The target is an acyl-CoA thioesterase from Cyanophyceae.

Target sequence: MSFVYSYTIRLSDTDAAGVVYFANILTIFHEAYEEFLAAEGIDLNGLIQEGSVALPIARCSLNCLKPLVCGDRVLVNLALQSLRDRGFELSYEVVAQSDPKIISARGSTRHVCIDPQKRLKVALPKQIARSLQSLPHAVEQ

Starting antibody Fv, with heavy and light chains each numbered sequentially: VH: EVQLVESGGGLVKPGGSLKLSCAASGFTFSNDGMSWVRQTPEKRLEWVAMINYDGSEKYYPDSVKGRFTISRDNAKNTLYLQMSSLRSEDTAMYYCARFHVIIGFDYWGQGTLVTVSA VL: DIQMTQSPASQSASLGESVTITCLASQTIEDDLAWYQQKPGKSPQLLIYAVDFLADGVPSRFSGSGSGTKFSFKISSLQAEDFVSYYCQQDYGDTWTFGGGTKLEIK

Co-folded model of the target and the binder:
Amino acid sequence: MSFVYSYTIRLSDTDAAGVVYFANILTIFHEAYEEFLAAEGIDLNGLIQEGSVALPIARCSLNCLKPLVCGDRVLVNLALQSLRDRGFELSYEVVAQSDPKIISARGSTRHVCIDPQKRLKVALPKQIARSLQSLPHAVEQ
Amino acid sequence: EVQLVESGGGLVKPGGSLKLSCAASGFTFSNDGMSWVRQTPEKRLEWVAMINYDGSEKYYPDSVKGRFTISRDNAKNTLYLQMSSLRSEDTAMYYCARFHVIIGFDYWGQGTLVTVSA
Amino acid sequence: DIQMTQSPASQSASLGESVTITCLASQTIEDDLAWYQQKPGKSPQLLIYAVDFLADGVPSRFSGSGSGTKFSFKISSLQAEDFVSYYCQQDYGDTWTFGGGTKLEIK
Repeated sequence: MSFVYSYTIRLSDTDAAGVVYFANILTIFHEAYEEFLAAEGIDLNGLIQEGSVALPIARCSLNCLKPLVCGDRVLVNLALQSLRDRGFELSYEVVAQSDPKIISARGSTRHVCIDPQKRLKVALPKQIARSLQSLPHAVEQ
Repeated sequence: EVQLVESGGGLVKPGGSLKLSCAASGFTFSNDGMSWVRQTPEKRLEWVAMINYDGSEKYYPDSVKGRFTISRDNAKNTLYLQMSSLRSEDTAMYYCARFHVIIGFDYWGQGTLVTVSA
Repeated sequence: DIQMTQSPASQSASLGESVTITCLASQTIEDDLAWYQQKPGKSPQLLIYAVDFLADGVPSRFSGSGSGTKFSFKISSLQAEDFVSYYCQQDYGDTWTFGGGTKLEIK
């Protein structure tokens, strides 16, 4: 099953030139990821407060393909790029809601699962691994 | 700049004991894991001890388990390796290394030589 | 323990050439593989972690690839300072084992 996050570009997302500042695209990716976890019944805030695992991002990438302006309605498509015992990679595609063939941005995030108390790598909780497996696999480029 | 300075190496007879020290500076010592990695005369690298940031977890390979003890004093920014029941195969250059959970052994000291010989 | 088999033990090459060094793990280590450089008389220095992430300040002529049990390290356009020793190391589970090393020598 695909996961799609709907978002409308806000004035606060834009820079002085009136287009989305690249760092805010990364924020939008992370919001899509958080909303996916929530839709799967995973409480990211609860995980942080319990302190049992943390899922820090070790690497990210972003290609800005077309400018986005305040009021643009977009869809963020989330896909699983890889799943490992102690980590995973997600890919993101920001498309125009009016025409999903228009791709404005692409990116990826690489997550590592750690025990935040011991600061050592640990296996992904089974619930999280199963939820990630419900995402479509990214098409290799 | 990150600096790790090992000391306490020397010549010791088989069955003997030795305590190595590593003085750390240039980073917040209590935030990172630490390790001792040795290099044999044959140039092989062998991890011999790992300790997490607060000292609550310690790990050893079977070759030294029960003979070596890693410890840290976060107030003094110092890492230790207590070695006992030393054998000739423990002869090596002993390096102190910083361990980051995502990056790995990103900084190493200059080493201190331990020679176990009758 | 996870054993890391590194090959070749030594390799000759000329300036400007490319070389590839291989590490095989005795079991899957997924992506938990690092590469180190060691110059004569110096301690090891991290070059690559997590298979293909360059450590800070490492030139782009160094690269890594692989997954699971088989990993490769490549140096493109060899420079004079590159003719030193290289080690792989696994970071899977609660152990940290190294390959046997590769000494790179100038022809």

All structures and changes in binding described here are predicted, not measured.

## Design 1: light F53I

Does light F53I leave the target bound more firmly than the starting design does?

Prediction: Yes, more firmly. In CDR-L2, phenylalanine lies against target A58, R59 and R110, while the smaller isoleucine touches only A58 and R59. Light D31 loses its salt bridge to target R110, but heavy Y53 gains packing against target Q117 and K118. The benefit may come from this wider adjustment, since the local contacts do not explain it. The substitution is kept.

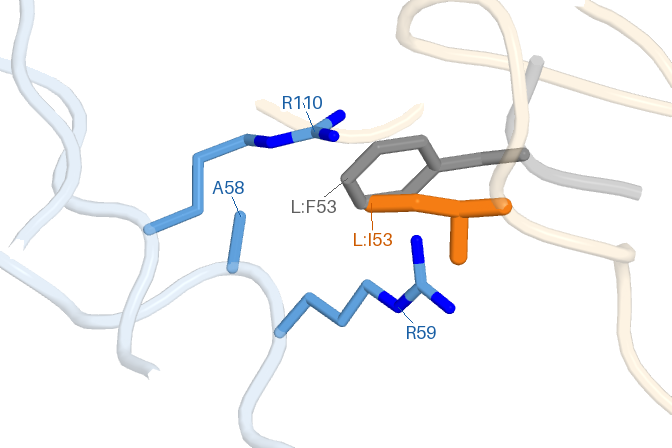
Light F53I beside target A58, R59 and R110, with the old side chain gray, the new one orange and target residues blue. The close-ups each come from a single predicted structure, whose polar contacts are dashed; a bond that most other predictions lack is treated as absent in the text.

## Design 2: heavy V101L + light Y49R

Does heavy V101L + light Y49R help or harm binding, compared with the best design so far?

Prediction: It harms binding. Heavy V101 in CDR-H3 nestles among target I114, R119, L120 and K121, whereas leucine contacts only R119. In the framework, light R49 turns a glancing contact with target A58 into a hydrogen bond to its backbone. The lost valine packing may outweigh that bond, though neither substitution is tested alone. Both are dropped.

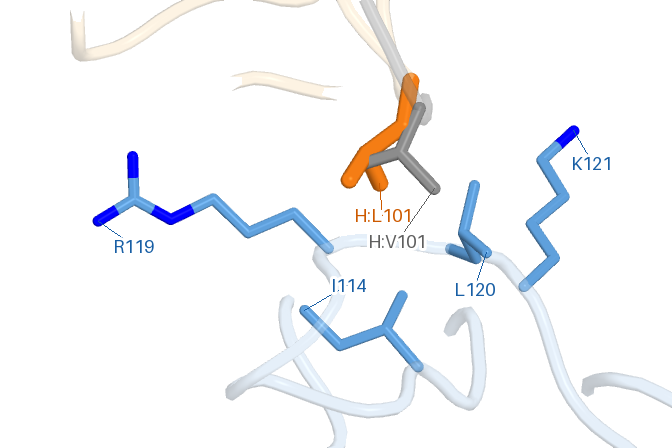
Heavy V101L with target I114, R119, L120 and K121.

## Design 3: heavy Y53Q

Is the heavy Y53Q variant a stronger binder?

Prediction: No, it binds about as well. Glutamine preserves this CDR-H2 position's hydrogen bond to the target Q117 backbone and its packing against R119, but gives up the ring's packing against Q117 and K118. Heavy N52 and D54 form new hydrogen bonds to target Q117, perhaps offsetting losses around K118. Tyrosine stays.

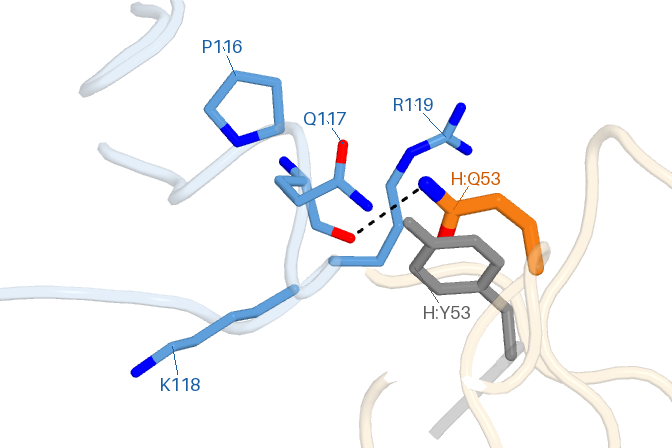
Heavy Y53Q with target P116, Q117, K118 and R119.

## Design 4: heavy Y53E + light D91I

Could you tell me whether heavy Y53E + light D91I improves affinity?

Prediction: No, affinity drops sharply. Heavy E53 gains a salt bridge to target R119 but loses tyrosine's contacts with Q117 and K118. In CDR-L3, isoleucine removes the salt bridge from light D91 to target K121 and makes no lasting contact. Depriving that lysine of a charged partner is a plausible cost, but either substitution could contribute. Neither is kept.

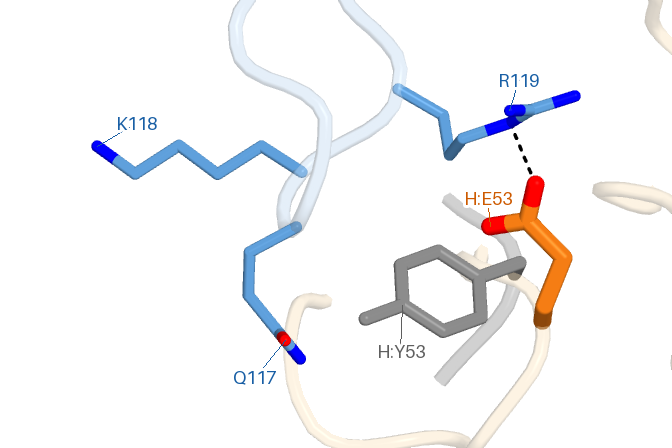
Heavy Y53E with target Q117, K118 and R119.

## Design 5: heavy G33N

Does heavy G33N hold the target more firmly than the best design so far?

Prediction: Yes, more firmly. Glycine at this CDR-H1 position has no stable contact, while asparagine hydrogen-bonds to the backbone of target K118 and R119. Its short, neutral amide appears well suited to securing the main chain of this loop. Nearby, heavy N52 shifts its hydrogen bond from the backbone of target K118 to that of Q117. The substitution is carried forward.

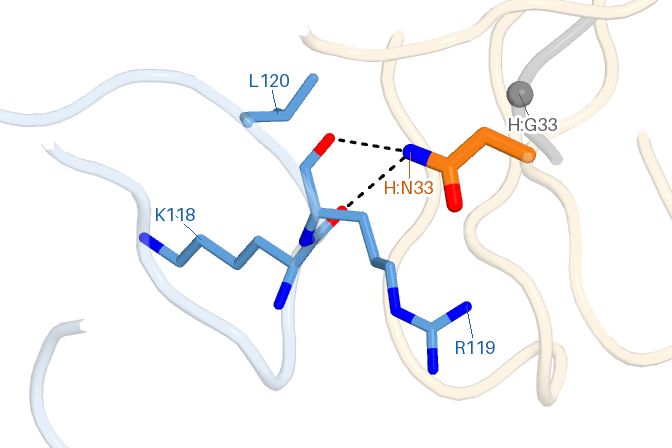
Heavy G33N with target K118, R119 and L120.

## Design 6: heavy N33I + heavy Y59L

Put plainly, does heavy N33I + heavy Y59L help or harm binding?

Prediction: It harms binding greatly. Heavy I33 rests against target R119, but its hydrocarbon side chain cannot reproduce asparagine's hydrogen bonds. In CDR-H2, heavy L59 loses the contact that tyrosine makes with target L120. Both losses fall on the same target loop and may add up. The pair is discarded.

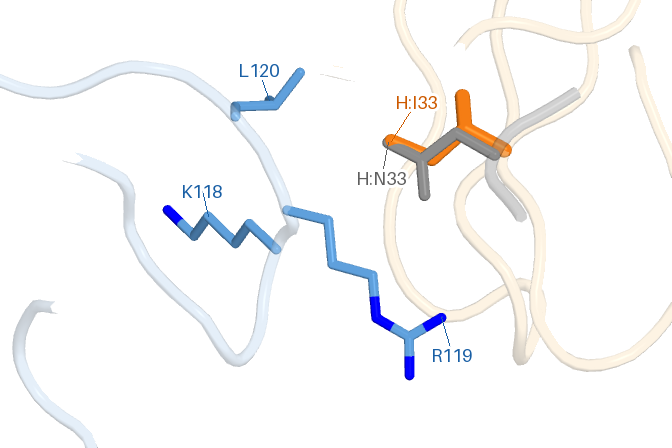
Heavy N33I with target K118, R119 and L120.

## Design 7: heavy S56D + light D91E

Does heavy S56D + light D91E make a stronger binder?

Prediction: No, a weaker one. Heavy D56 in CDR-H2 loses serine's hydrogen bond to target Q117. Light E91 retains the negative charge, yet only grazes target K121 where aspartate forms a salt bridge. This suggests that side-chain length matters for the bridge, although the loss cannot be assigned to either substitution. Neither is kept.

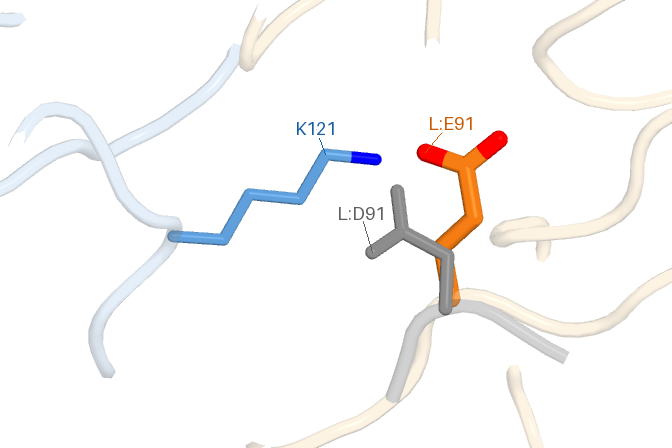
Light D91E with target K121.

## Design 8: heavy Y53R + light D94Y

Does affinity improve with heavy Y53R + light D94Y?

Prediction: No, affinity is steady. Heavy R53 hydrogen-bonds to the target Q117 backbone and still lies against R119, but brings two positive charges together. Light Y94 in CDR-L3 packs against target L120 and bonds to the K121 backbone, where aspartate has no consistent contact. Heavy N33 meanwhile loses its bond to target K118. Gains and costs may cancel, and the best design so far is unchanged.

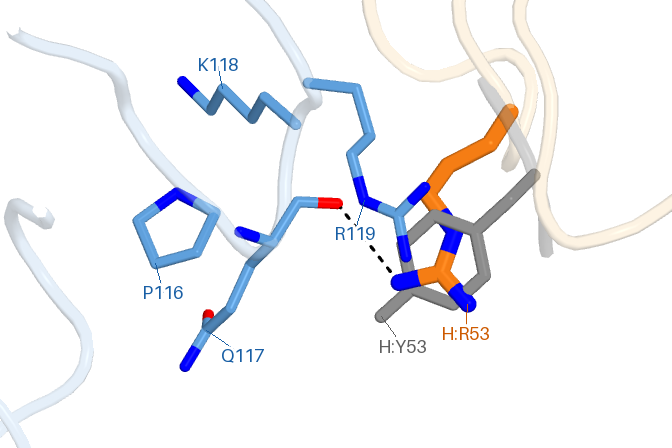
Heavy Y53R with target P116, Q117, K118 and R119.

## Design 9: light A50D + light G93D

Is the target bound more firmly with light A50D + light G93D?

Prediction: Yes, more firmly. Light A50 in CDR-L2 only brushes target R110, while aspartate packs against target R59 and takes over its salt bridge from light D52. Light position 93 in CDR-L3 hardly reaches target R86, before or after. The contacts point toward light D50, but added negative charge at either position could suit this basic surface. Both are carried forward.

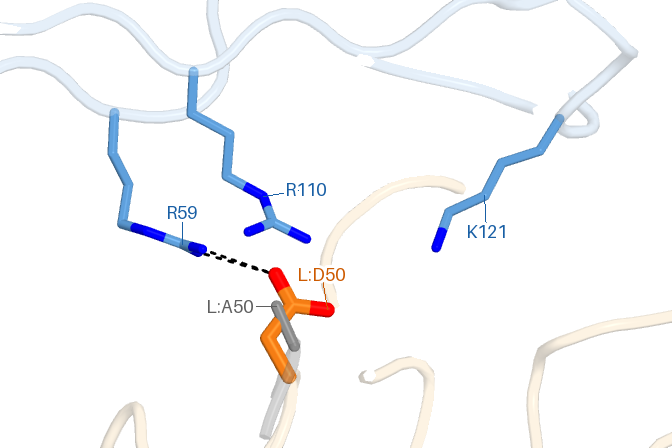
Light A50D with target R59, R110 and K121.

## Design 10: light D50S + light D91N

Does light D50S + light D91N help binding or harm it?

Prediction: It harms binding severely. These neutral replacements lose the salt bridges from light D50 to target R59 and from light D91 to target K121. Light D32 also loses its bridge to target R86. Light D52 pairs with target R59 again, apparently without making up the difference. Polarity alone seems insufficient at one or both positions, and the aspartates stay.

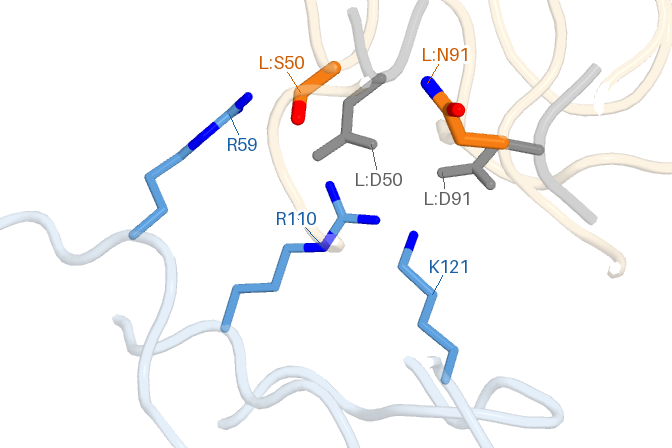
Light D50S + light D91N with target R59, R110 and K121.

## Design 11: light D31N

Is the light D31N variant a stronger binder?

Prediction: No, it is a weaker binder. Light D31 in CDR-L1 forms salt bridges with target R84 and R110. Asparagine keeps the packing against R84 but loses the bridges, and light D50 also loses its bridge to target R59. Because the two side chains are so similar in shape, charge is the likely reason. Aspartate is retained.

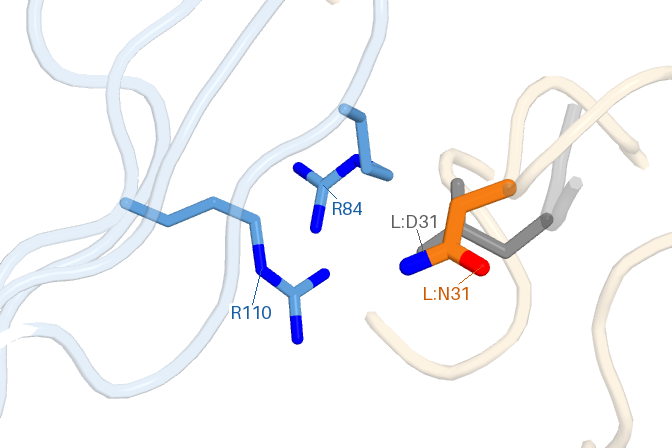
Light D31N with target R84 and R110.

## Design 12: heavy N33D

Could you say whether heavy N33D improves affinity?

Prediction: No, affinity drops. Aspartate gains packing and a salt bridge with target R119, but gives up the hydrogen bonds to the K118 and R119 backbone. Unlike asparagine, its charged side chain cannot donate a hydrogen bond, which probably matters more here than pairing charges. Heavy F99 also loses contact with target L120. Asparagine stays.

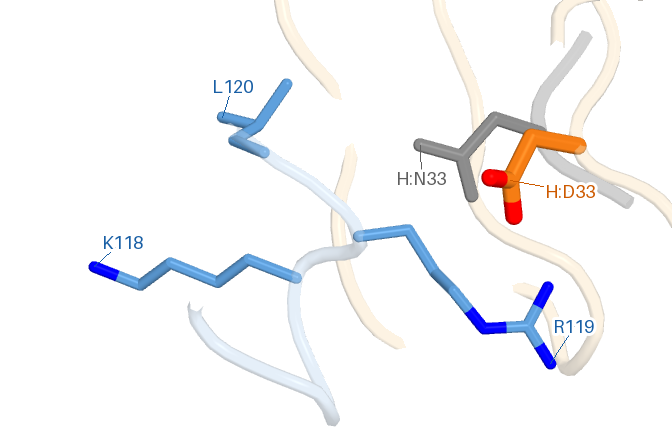
Heavy N33D with target K118, R119 and L120.

## Design 13: heavy E57N

Does heavy E57N leave the target bound more firmly than the best design so far does?

Prediction: No, about as firmly. Heavy E57 in CDR-H2 leans against target K118, while the shorter asparagine only skims Q117 and K118. The glutamate has no salt bridge in the best design so far, which may explain why its charge is dispensable. The substitution is not adopted.

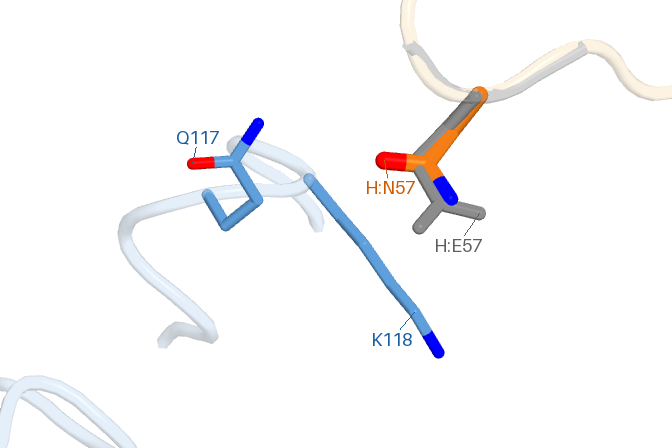
Heavy E57N with target Q117 and K118.

## Design 14: heavy D54Y

Does heavy D54Y help or harm binding?

Prediction: Neither, really. Tyrosine keeps this CDR-H2 position's hydrogen bond to target Q117 and adds packing against it. Heavy Y53 and S56 lose their own contacts with that glutamine, so the larger ring seems to exchange one set of interactions for another. Aspartate remains.

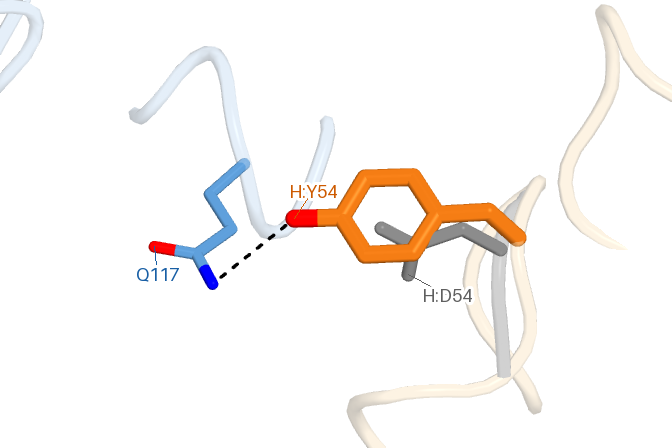
Heavy D54Y with target Q117.

## Which design is best overall?

Design 9, carrying heavy G33N + light A50D + light F53I + light G93D, is predicted to bind far better than the starting design, with a confidently modelled interface.

Final sequence: VH: EVQLVESGGGLVKPGGSLKLSCAASGFTFSNDNMSWVRQTPEKRLEWVAMINYDGSEKYYPDSVKGRFTISRDNAKNTLYLQMSSLRSEDTAMYYCARFHVIIGFDYWGQGTLVTVSA VL: DIQMTQSPASQSASLGESVTITCLASQTIEDDLAWYQQKPGKSPQLLIYDVDILADGVPSRFSGSGSGTKFSFKISSLQAEDFVSYYCQQDYDDTWTFGGGTKLEIK

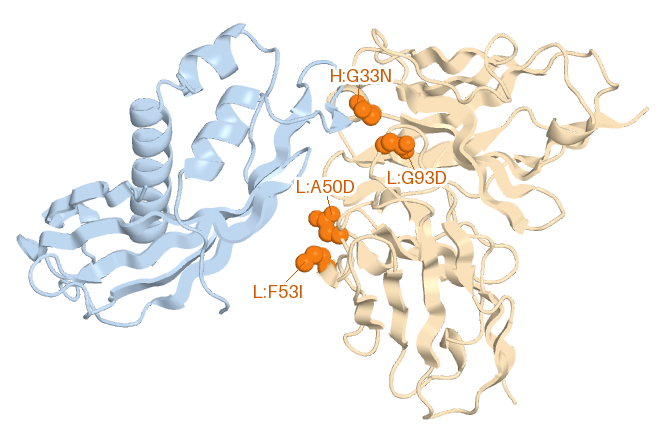
The final complex, with the target pale blue, the binder pale orange and side chains that differ from the start as orange spheres.

## What does this target want from a binder?

The predictions favor an acidic light chain facing the target's basic residues: light D31 for target R84 and R110, light D32 for target R86 and K121, light D50 for target R59, and light D91 for target K121. Of these, only light D31 is tested alone, but every design that replaces light D91 fares worse, even with glutamate. At light 53, isoleucine is preferred to phenylalanine.

Along the target loop around Q117 to L120, they favor hydrogen bonds and close packing from the heavy chain. Heavy 33 does best with a neutral amide that bonds to the backbone. Paired substitutions also suggest keeping the compact heavy V101 and aromatic heavy Y59 against target L120. Heavy Y53Q, D54Y and E57N are tolerated without gain.

The predictions argue against neutralizing the light chain's bridging aspartates, and against trading the backbone hydrogen bonds of heavy N33 for a salt bridge, even on so positive a surface.